Engineer: What is the target, and where does the antibody sit on it?

Analyst: It is an NlpE N-terminal domain-containing protein from Moheibacter, possibly just one domain. The antibody Fv covers a short helix, several strands and neighbouring loops. All structures and effects here are computed, not measured.

Engineer: The target sequence is: MKILYFMLLLSSISFAQKQISLEEIPQNFDKKVTICDKIYGSYIIKSNGMTLLNVGKSYPDNPLTLAIFEKDLKNFSYIPADFLPEKSFCVTGKLILYKDKPEIILKSEKDIQIIENSQK

The starting heavy and light chains, each numbered sequentially, are: VH: EVQLVQSGAEVKKPGSSVKVSCKASGYDITEYLMHWVRQAPGQSLEWIGYIDPEIGFTDYNQKFKNRATLTVDNPTNTAYMELSSLRSEDTAFYYCVNYQGSSDYWGQGTLVTVSS VL: DIQLTQSPSTLSASVGDRVTITCRASESIKGSVFDLLTWFQQKPGKAPKLLMYATSNLASGVPSRFSGSGSGTEFTLTISSLQPDDFATYYCQQGKSSSGSFGQGTKVEVK

This is the structural model for those sequences.
């Protein structure tokens, strides 16, 4: 029990991941972050099959986009564009500027955690 | 302590390629993006692109998209920038850059001279 | 492509002076949420150094005499009381377009 408690305390000291709000995005580009919010909509780019998920607000005012390349959809047990809209979630990933938009690229469903009943 | 050490100066002929290395110490390169920037002598800066070493994603300035290739070798904590079809206008100092939130770390620069 | 024009190109100043450098964008760099305008400082023979990011936020270790403001197409960097360490060339950079373009630079030199 004491060893397990010590291991849990060490796990709370993370140098690689910082939880931020959407307002803190400009201070946190280029590094791995955790962001918790709500997905308001989705879009699939016809030319390349990329899935885009709008965080915080609906398109075009969303401060963050989650992006999934078509080749990585196999790493999800659900269809992200159909399942994730209206979900509350936490995402962990590299915060980048891509095509003039703040984005996090998801490689698998391990990068995103759905928060059940978080709206209470 | 974060440090970025680049490969030495190079003299190249037009039409050839150059590959500049950037070895990081003091941090794991997979934790951050690596940017590449150049500066012709006495001129302003130009952003070339970045790579996410963790997932292999790259984004390039449109000007360089067809000639620049950014890669990494994660086991050696090293990033690379290759520029092909060199022209005299490519004569510049080339820098690797690591931004860590409000802090920045730059390599010492690599002078690439393109002359016939 | 978004062009950044800095003014002045060269500025002669004395220690203690208030210095203002302007960066003007050829089109608005107002993002959906953020104006991504960055300032760098560079001394001769050295790599640039991050000075300010997202228009008005100081980089780590940058003295509070530096401040930034602006939106849309016009941004300023201000040094409230110039110090000997501040004689350098200053560059702005925009994060809106895929070119990530820089201004042509402003050299601040001893009067």
């Amino acid at each position: 029990m004491k060893i397990l408690y010590f291991m849990l305390l060490l796990s709370s000291i993370s140098f690689a991941q910082k939880q931020i709000s959407l307002e803190e995005i400009p201070q946190n580009f280029d590094k791995k972050v955790t962001i918790c919010d709500k997905i308001y909509g989705s879009y699939i780019i016809k030319s390349n099959g990329m899935t885009l998920l709008n965080v915080g607000k609906s398109y075009p005012d969303n401060p963050l986009t989650l992006a999934i390349f078509e080749k990585d959809l196999k790493n999800f047990s659900y269809i992200p564009a159909d399942f994730l809209p209206e979900k509350s979630f936490c995402v962990t990933g590299k915060l980048i500027l891509y095509k003039d938009k703040p984005e996090i690229i998801l490689k698998s469903e391990k990068d995103i955690q759905i928060i059940e009943n978080s709206q209470k | 302590e974060v440090q970025l050490v680049q490969s030495g100066a190079e003299v190249k002929k037009p039409g050839s390629s150059v590959k500049v290395s950037c070895k990081a110490s003091g941090y794991d390169i997979t934790e951050y993006l690596m940017h590449w920037v150049r500066q012709a002598p006495g001129q302003s800066l130009e952003w070339i692109g970045y790579i996410d070493p963790e997932i292999g994603f790259t984004d390039y300035n449109q000007k360089f998209k067809n000639r620049a290739t950014l890669t990494v070798d994660n086991p050696t904590n090293t990033a690379y920038m290759e520029l092909s079809s060199l022209r005299s206008e490519d004569t510049a100092f080339y820098y690797c850059v690591n931004y860590q939130g409000s802090s920045d770390y730059w390599g010492q620069g690599t002078l690439v001279t393109v002359s016939s | 492509d978004i062009q950044l024009t800095q003014s002045p190109s060269t500025l002669s100043a004395s220690v203690g002076d208030r210095v203002t450098i302007t960066c003007r964008a050829s089109e608005s760099i107002k993002g959906s949420v953020f104006d991504l305008l960055t300032w760098f400082q560079q001394k001769p023979g050295k790599a640039p150094k991050l000075l300010m990011y997202a228009t008005s936020n100081l980089a780590s270790g940058v003295p509070s005499r530096f401040s930034g403001s602006g939106s849309g197409t016009e941004f300023t960097l201000t040094i409230s009381s110039l110090q000997p360490d501040d004689f350098a060339t200053y560059y702005c950079q925009q994060g809106k377009s895929s070119s990530g373009s820089f201004g042509q630079g402003t050299k601040v030199e001893v009067k």

Is binding preserved, improved or reduced following light Phe34Val/Ser97Gly?

Analyst: Greatly reduced, by prediction, with no reliable pose. Light Phe34 originally lies against target Ile25, Pro26 and Pro102, and light Ser97 makes a backbone hydrogen bond to target Asp100. Valine covers less hydrophobic surface and glycine loosens a loop, so either could be responsible. The start remains the parent sequence, which changes only when a round beats it.

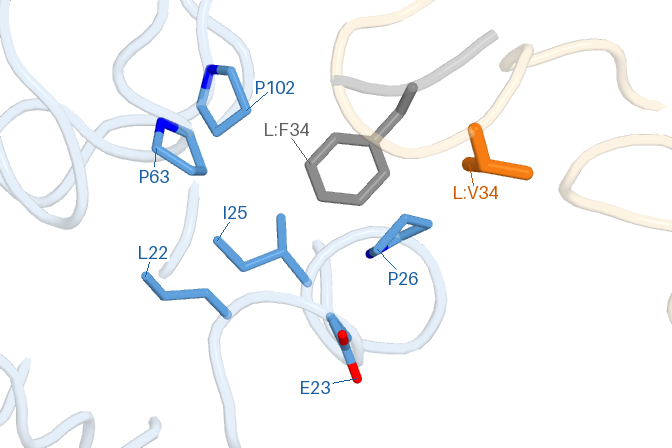
Light Phe34Val near target Ile25, Pro26 and Pro102, with the old side chain gray, the new one orange and the target blue. Only one of the repeated predictions is pictured each time, with dashes for its possible hydrogen bonds; the description keeps to bonds found in a majority of the models.

Engineer: Is binding worse or better with heavy Asp59Ile/light Tyr53His?

Analyst: Predicted to be far worse, and the complex cannot be placed with confidence. In the parent, heavy Asp59 meets target Tyr98, while framework residue light Tyr53 rests on target Pro26 and Gln27. Removing a charge and shrinking a ring disturbs separate patches, and their effects cannot be untangled.

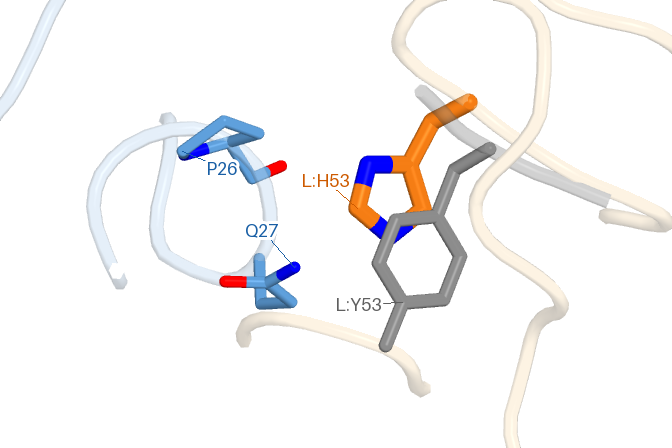
Light Tyr53His beside target Pro26 and Gln27.

Engineer: Does heavy Tyr50Asp push affinity up or down?

Analyst: Sharply down in the prediction, leaving no trustworthy pose. Heavy Tyr50, in CDR-H2, hydrogen-bonds to the backbone of target Leu97. Aspartate is probably too short to reach, and it brings a charge close to a hydrophobic stretch of strand.

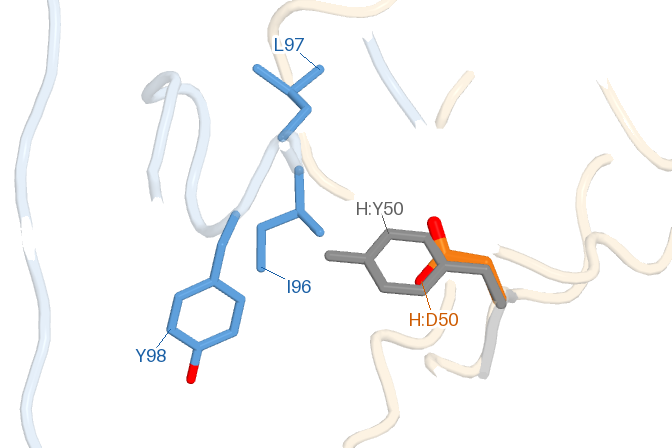
Heavy Tyr50Asp laid onto the earlier pose, by target Ile96, Leu97 and Tyr98.

Engineer: Is complex formation favoured or disfavoured by light Phe34Tyr?

Analyst: Neither, as modelled. The ring keeps its contacts with target Ile25, Pro26 and Pro102, and tyrosine adds a hydrogen bond to the backbone of target Leu22. That bond may merely repay the cost of taking a hydroxyl out of water. Phenylalanine stays.

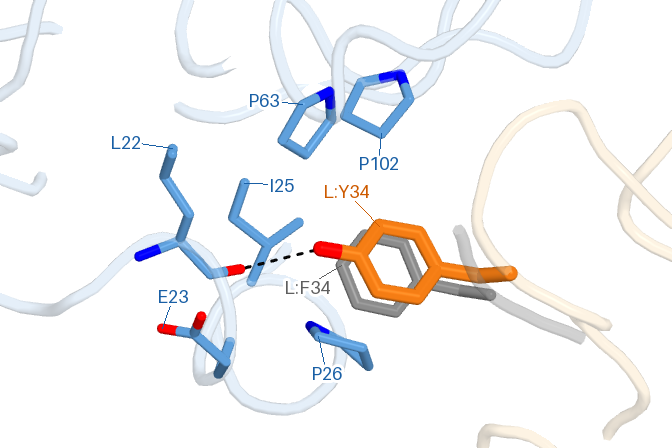
Light Phe34Tyr among target Leu22, Ile25, Pro26 and Pro102.

Engineer: Imagine the parent sequence with only light Ser32Asp/Val33Ile. How would affinity compare?

Analyst: Lower predicted affinity. In CDR-L1, Ser32 only grazes target Pro60, Asn62 and Lys101, whereas aspartate forms a salt bridge with that lysine. Isoleucine keeps valine's contact with target Pro63. The pose shifts, and light Phe34 reaches target Phe29. These gains don't explain the decline, though the shift may indicate a poorer overall fit.

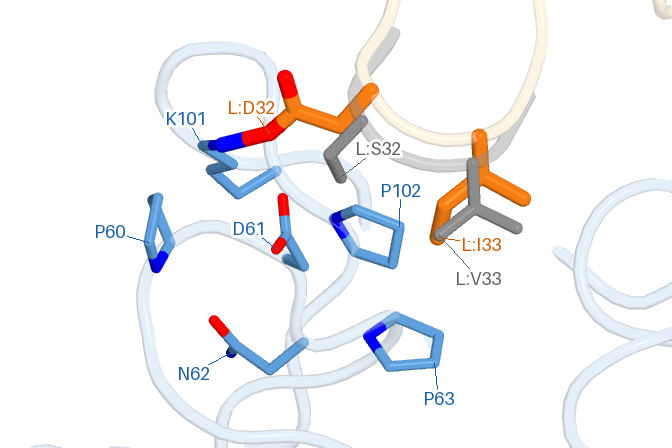
Light Ser32Asp/Val33Ile near target Pro60, Asn62, Pro63 and Lys101.

Engineer: Rate heavy Tyr99Arg/light Gly95Ser as a modification.

Analyst: Predicted to be beneficial, so both enter the parent sequence. In CDR-H3, Tyr99 leans on target Asp30, while arginine just brushes Asp30 and Pro26. In CDR-L3, serine keeps glycine's faint contact with target Leu97 and also skims Asp100. Positive charge near an aspartate might help, as might a less flexible loop, but no salt bridge appears and neither replacement is isolated.

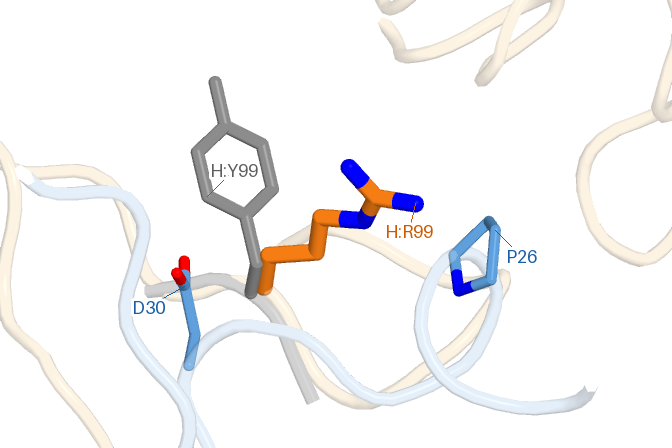
Heavy Tyr99Arg near target Pro26 and Asp30.

Engineer: Does heavy Tyr32Arg/Leu33Phe preserve, improve or reduce binding?

Analyst: Predicted binding is heavily reduced, with no dependable pose. In the parent's CDR-H1, Tyr32 lies along target Lys31. Heavy Leu33 shares a backbone hydrogen bond with target Asp30 and nestles against Asp30, Lys94 and Ile96. Arginine could repel the lysine, or phenylalanine could crowd the backbone pairing.

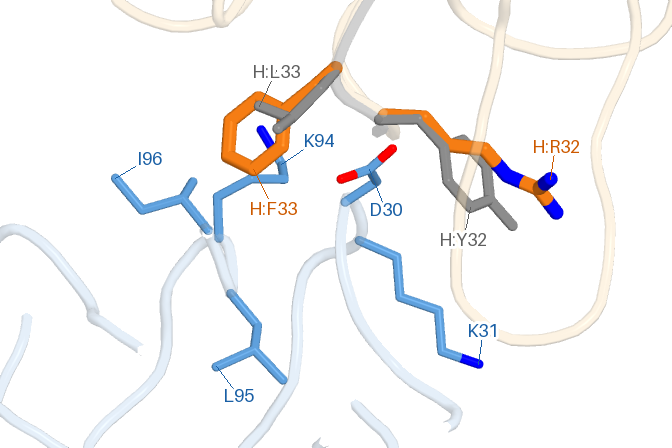
Heavy Tyr32Arg/Leu33Phe laid onto the earlier pose, by target Asp30, Lys31, Lys94 and Ile96.

Engineer: Is binding worse or better with light Lys96Pro?

Analyst: Better, the prediction says, and proline is carried forward. Lysine's salt bridge to target Asp100 gives way to a faint contact with target Leu97, while light Ala54 gains contact with target Pro26. An exposed salt bridge can be worth little, and losing this one may let CDR-L3 settle more comfortably.

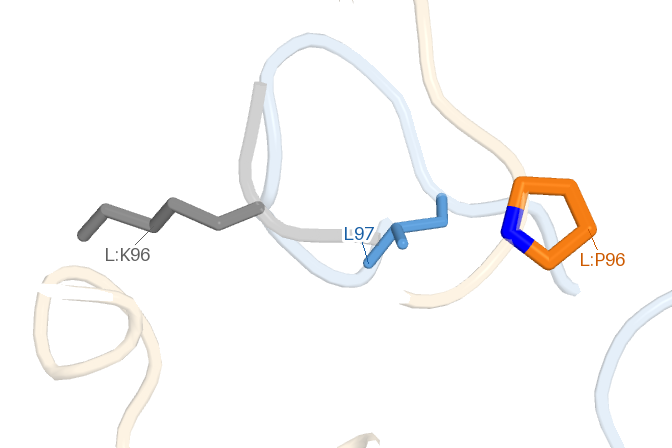
Light Lys96Pro by target Leu97, with the old binder laid onto the new pose.

Engineer: What's your opinion: does heavy Ser102Thr/light Gly100Arg move affinity up or down?

Analyst: Neither direction, by prediction. Neither original residue touches the target consistently. Now the threonine grazes target Gln27, and the arginine lies against target Leu97 and hydrogen-bonds to its backbone. Heavy Arg99 also bonds to the backbone of target Pro26, which light Tyr53 now contacts. Immobilising long side chains may offset those gains, and the pair is not kept.

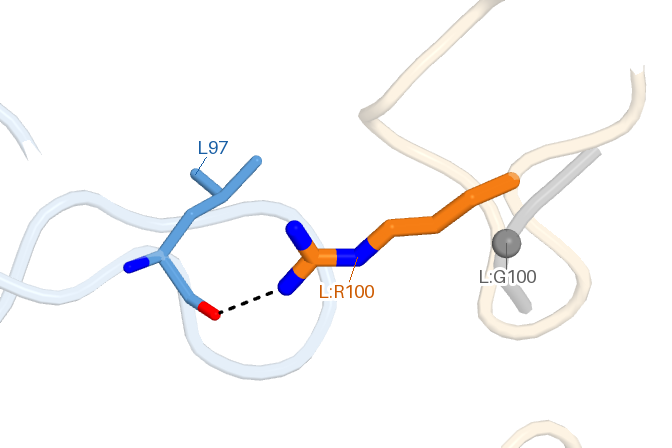
Light Gly100Arg beside target Leu97.

Engineer: Does light Val33Asn/Pro96Lys favour or disfavour the complex?

Analyst: It is strongly disfavoured in the model. Valine sits against target Pro63, but asparagine only skims Asp61, Asn62 and Pro63, and light Phe34 loses Pro63 too. Lysine trades proline's slight contact with target Leu97 for the Asp100 salt bridge. This reverses an earlier gain, and a polar amide probably suits the target's proline poorly as well.

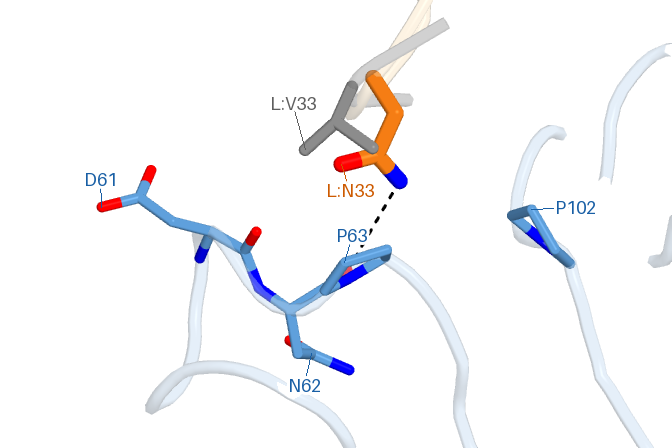
Light Val33Asn near target Asp61, Asn62 and Pro63.

Engineer: How would a version differing only by heavy Arg99Tyr/light Pro96Trp compare in affinity?

Analyst: Comparable predicted affinity, so the parent stands. Tyrosine, like arginine, hardly meets target Asp30. Tryptophan replaces proline's glancing contact with target Leu97 by lying against Asp30 and hydrogen-bonding to it. Neither arginine nor proline seems indispensable, although opposing effects could be cancelling.

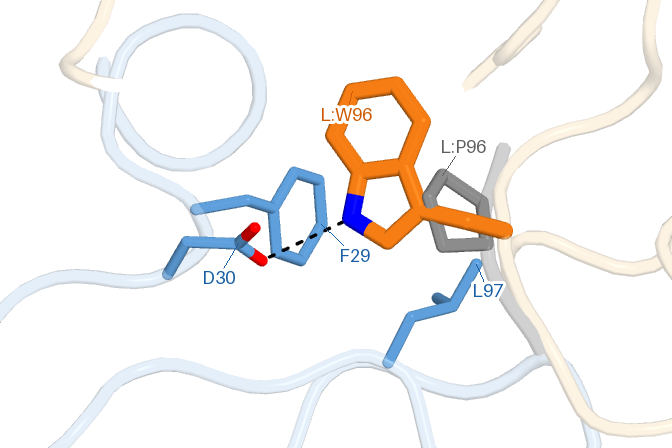
Light Pro96Trp near target Phe29, Asp30 and Leu97.

Engineer: How do you rate heavy Ile55Gln/light Phe34Trp?

Analyst: Harmful, according to the prediction. Isoleucine rests on target Ile105 and Lys107, whereas glutamine keeps only a trace of the lysine contact. Tryptophan retains phenylalanine's partners and adds target Leu22, and light Ser97 bonds to the backbone of target Leu97. However, heavy Leu33 and Phe57 lose target Ile96, and heavy Tyr50 loses its bond to Leu97. The polar glutamine or the larger ring may loosen the heavy chain's hold.

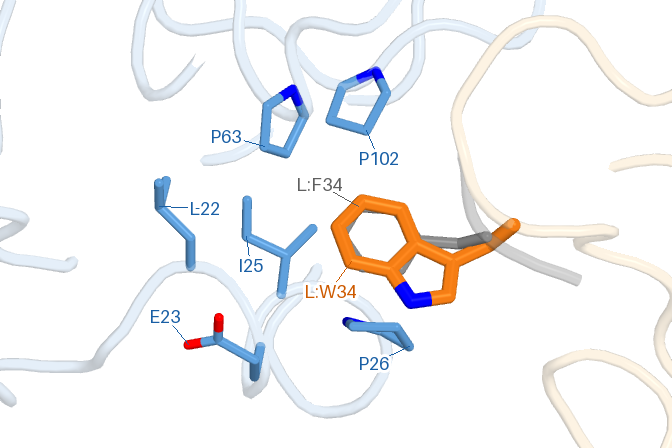
Light Phe34Trp among target Leu22, Ile25, Pro26, Pro63 and Pro102.

Engineer: Is binding preserved, improved or reduced following light Ser32Val/Thr55Val?

Analyst: Improved, as computed, and both join the parent sequence. Serine brushes target Asp100 and Lys101, and valine only Asp100. Light position 55, in CDR-L2, has no lasting target contact either way, and light Ala54 loses target Pro26. The contacts don't explain the gain, which might come from loop shape.

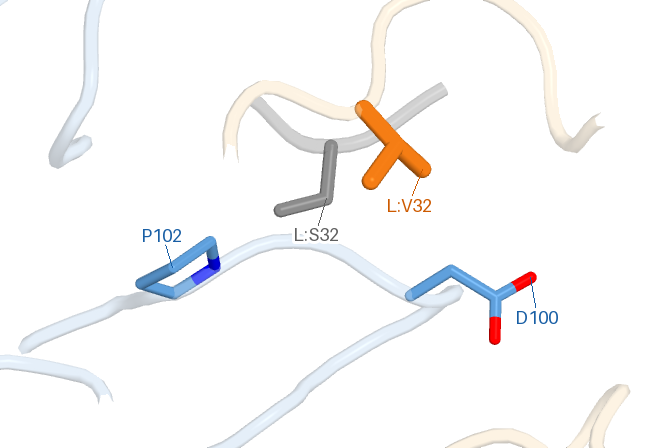
Light Ser32Val near target Asp100 and Pro102.

Engineer: Is binding worse or better with heavy Gly101Thr?

Analyst: Neither; predicted binding is about unchanged, and glycine stays. It scarcely reaches target Gln27, while threonine hydrogen-bonds to that residue's backbone and to target Lys31. These polar groups may be equally well served by water.

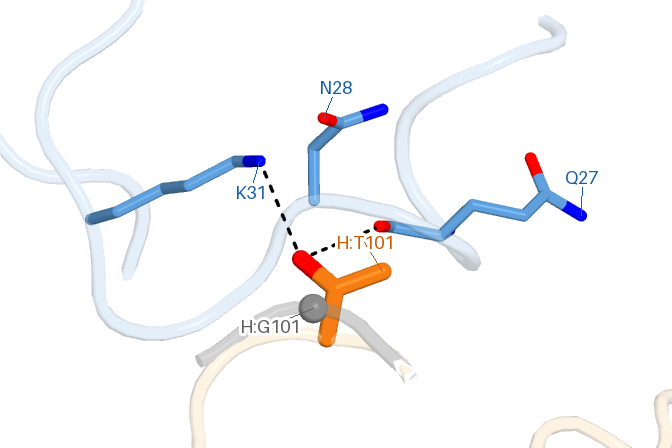
Heavy Gly101Thr near target Gln27, Asn28 and Lys31.

Engineer: Does light Ile29Val/Pro96Lys push affinity up or down?

Analyst: Down, in the prediction. The shorter valine loses isoleucine's contact with target Asp100, and lysine exchanges proline's contact with target Leu97 for the Asp100 salt bridge. Light Val32, Phe34 and Leu36 gain target Asp61, Phe29 and Asp100 respectively. But light Gly31 loses its backbone bond to target Lys101, and light Phe34 leaves target Ile25 and Pro63. Either replacement could be unseating CDR-L1.

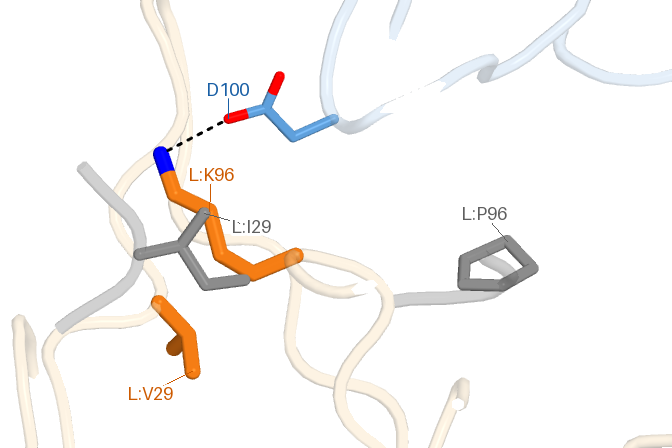
Light Ile29Val/Pro96Lys by target Asp100, with the old binder laid onto the new pose.

Engineer: Which design comes out best overall?

Analyst: The one carrying heavy Tyr99Arg and light Ser32Val/Thr55Val/Gly95Ser/Lys96Pro. It is predicted to bind far better than the start, with a confidently modelled interface. Its sequence is: VH: EVQLVQSGAEVKKPGSSVKVSCKASGYDITEYLMHWVRQAPGQSLEWIGYIDPEIGFTDYNQKFKNRATLTVDNPTNTAYMELSSLRSEDTAFYYCVNRQGSSDYWGQGTLVTVSS VL: DIQLTQSPSTLSASVGDRVTITCRASESIKGVVFDLLTWFQQKPGKAPKLLMYAVSNLASGVPSRFSGSGSGTEFTLTISSLQPDDFATYYCQQSPSSSGSFGQGTKVEVK

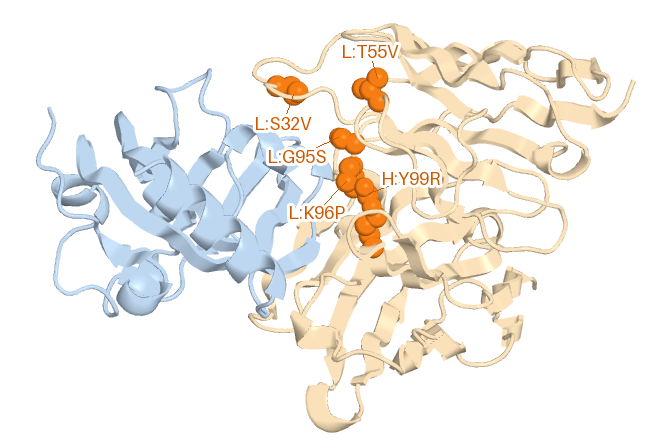
The final complex, with the target pale blue, the binder pale orange and side chains that differ from the start as orange spheres.

Engineer: What does this target want from a binder?

Analyst: The predictions favour keeping the heavy chain's hold on the strands. Heavy Tyr50 reaches the backbone of target Leu97, and heavy Leu33 and His35 bond to target Asp30. Acidic heavy Asp52 and Glu54 pair with target Lys94, and Glu54 also with Lys32. Hydrophobic heavy Leu33, Ile55 and Phe57 cover the patch around target Ile96 and Ile105.

On the light chain, they favour phenylalanine or tyrosine at 34 against target Ile25, Pro26 and Pro102, a small hydrophobic residue at 33 against target Pro63, and proline over lysine at 96.

They argue against aspartate at heavy 50 and, less certainly because the changes come in pairs, against polar residues at heavy 55 or light 33 and resizing heavy 33 or light 34. An extra hydrogen bond or salt bridge is not in itself a reason to expect tighter binding here.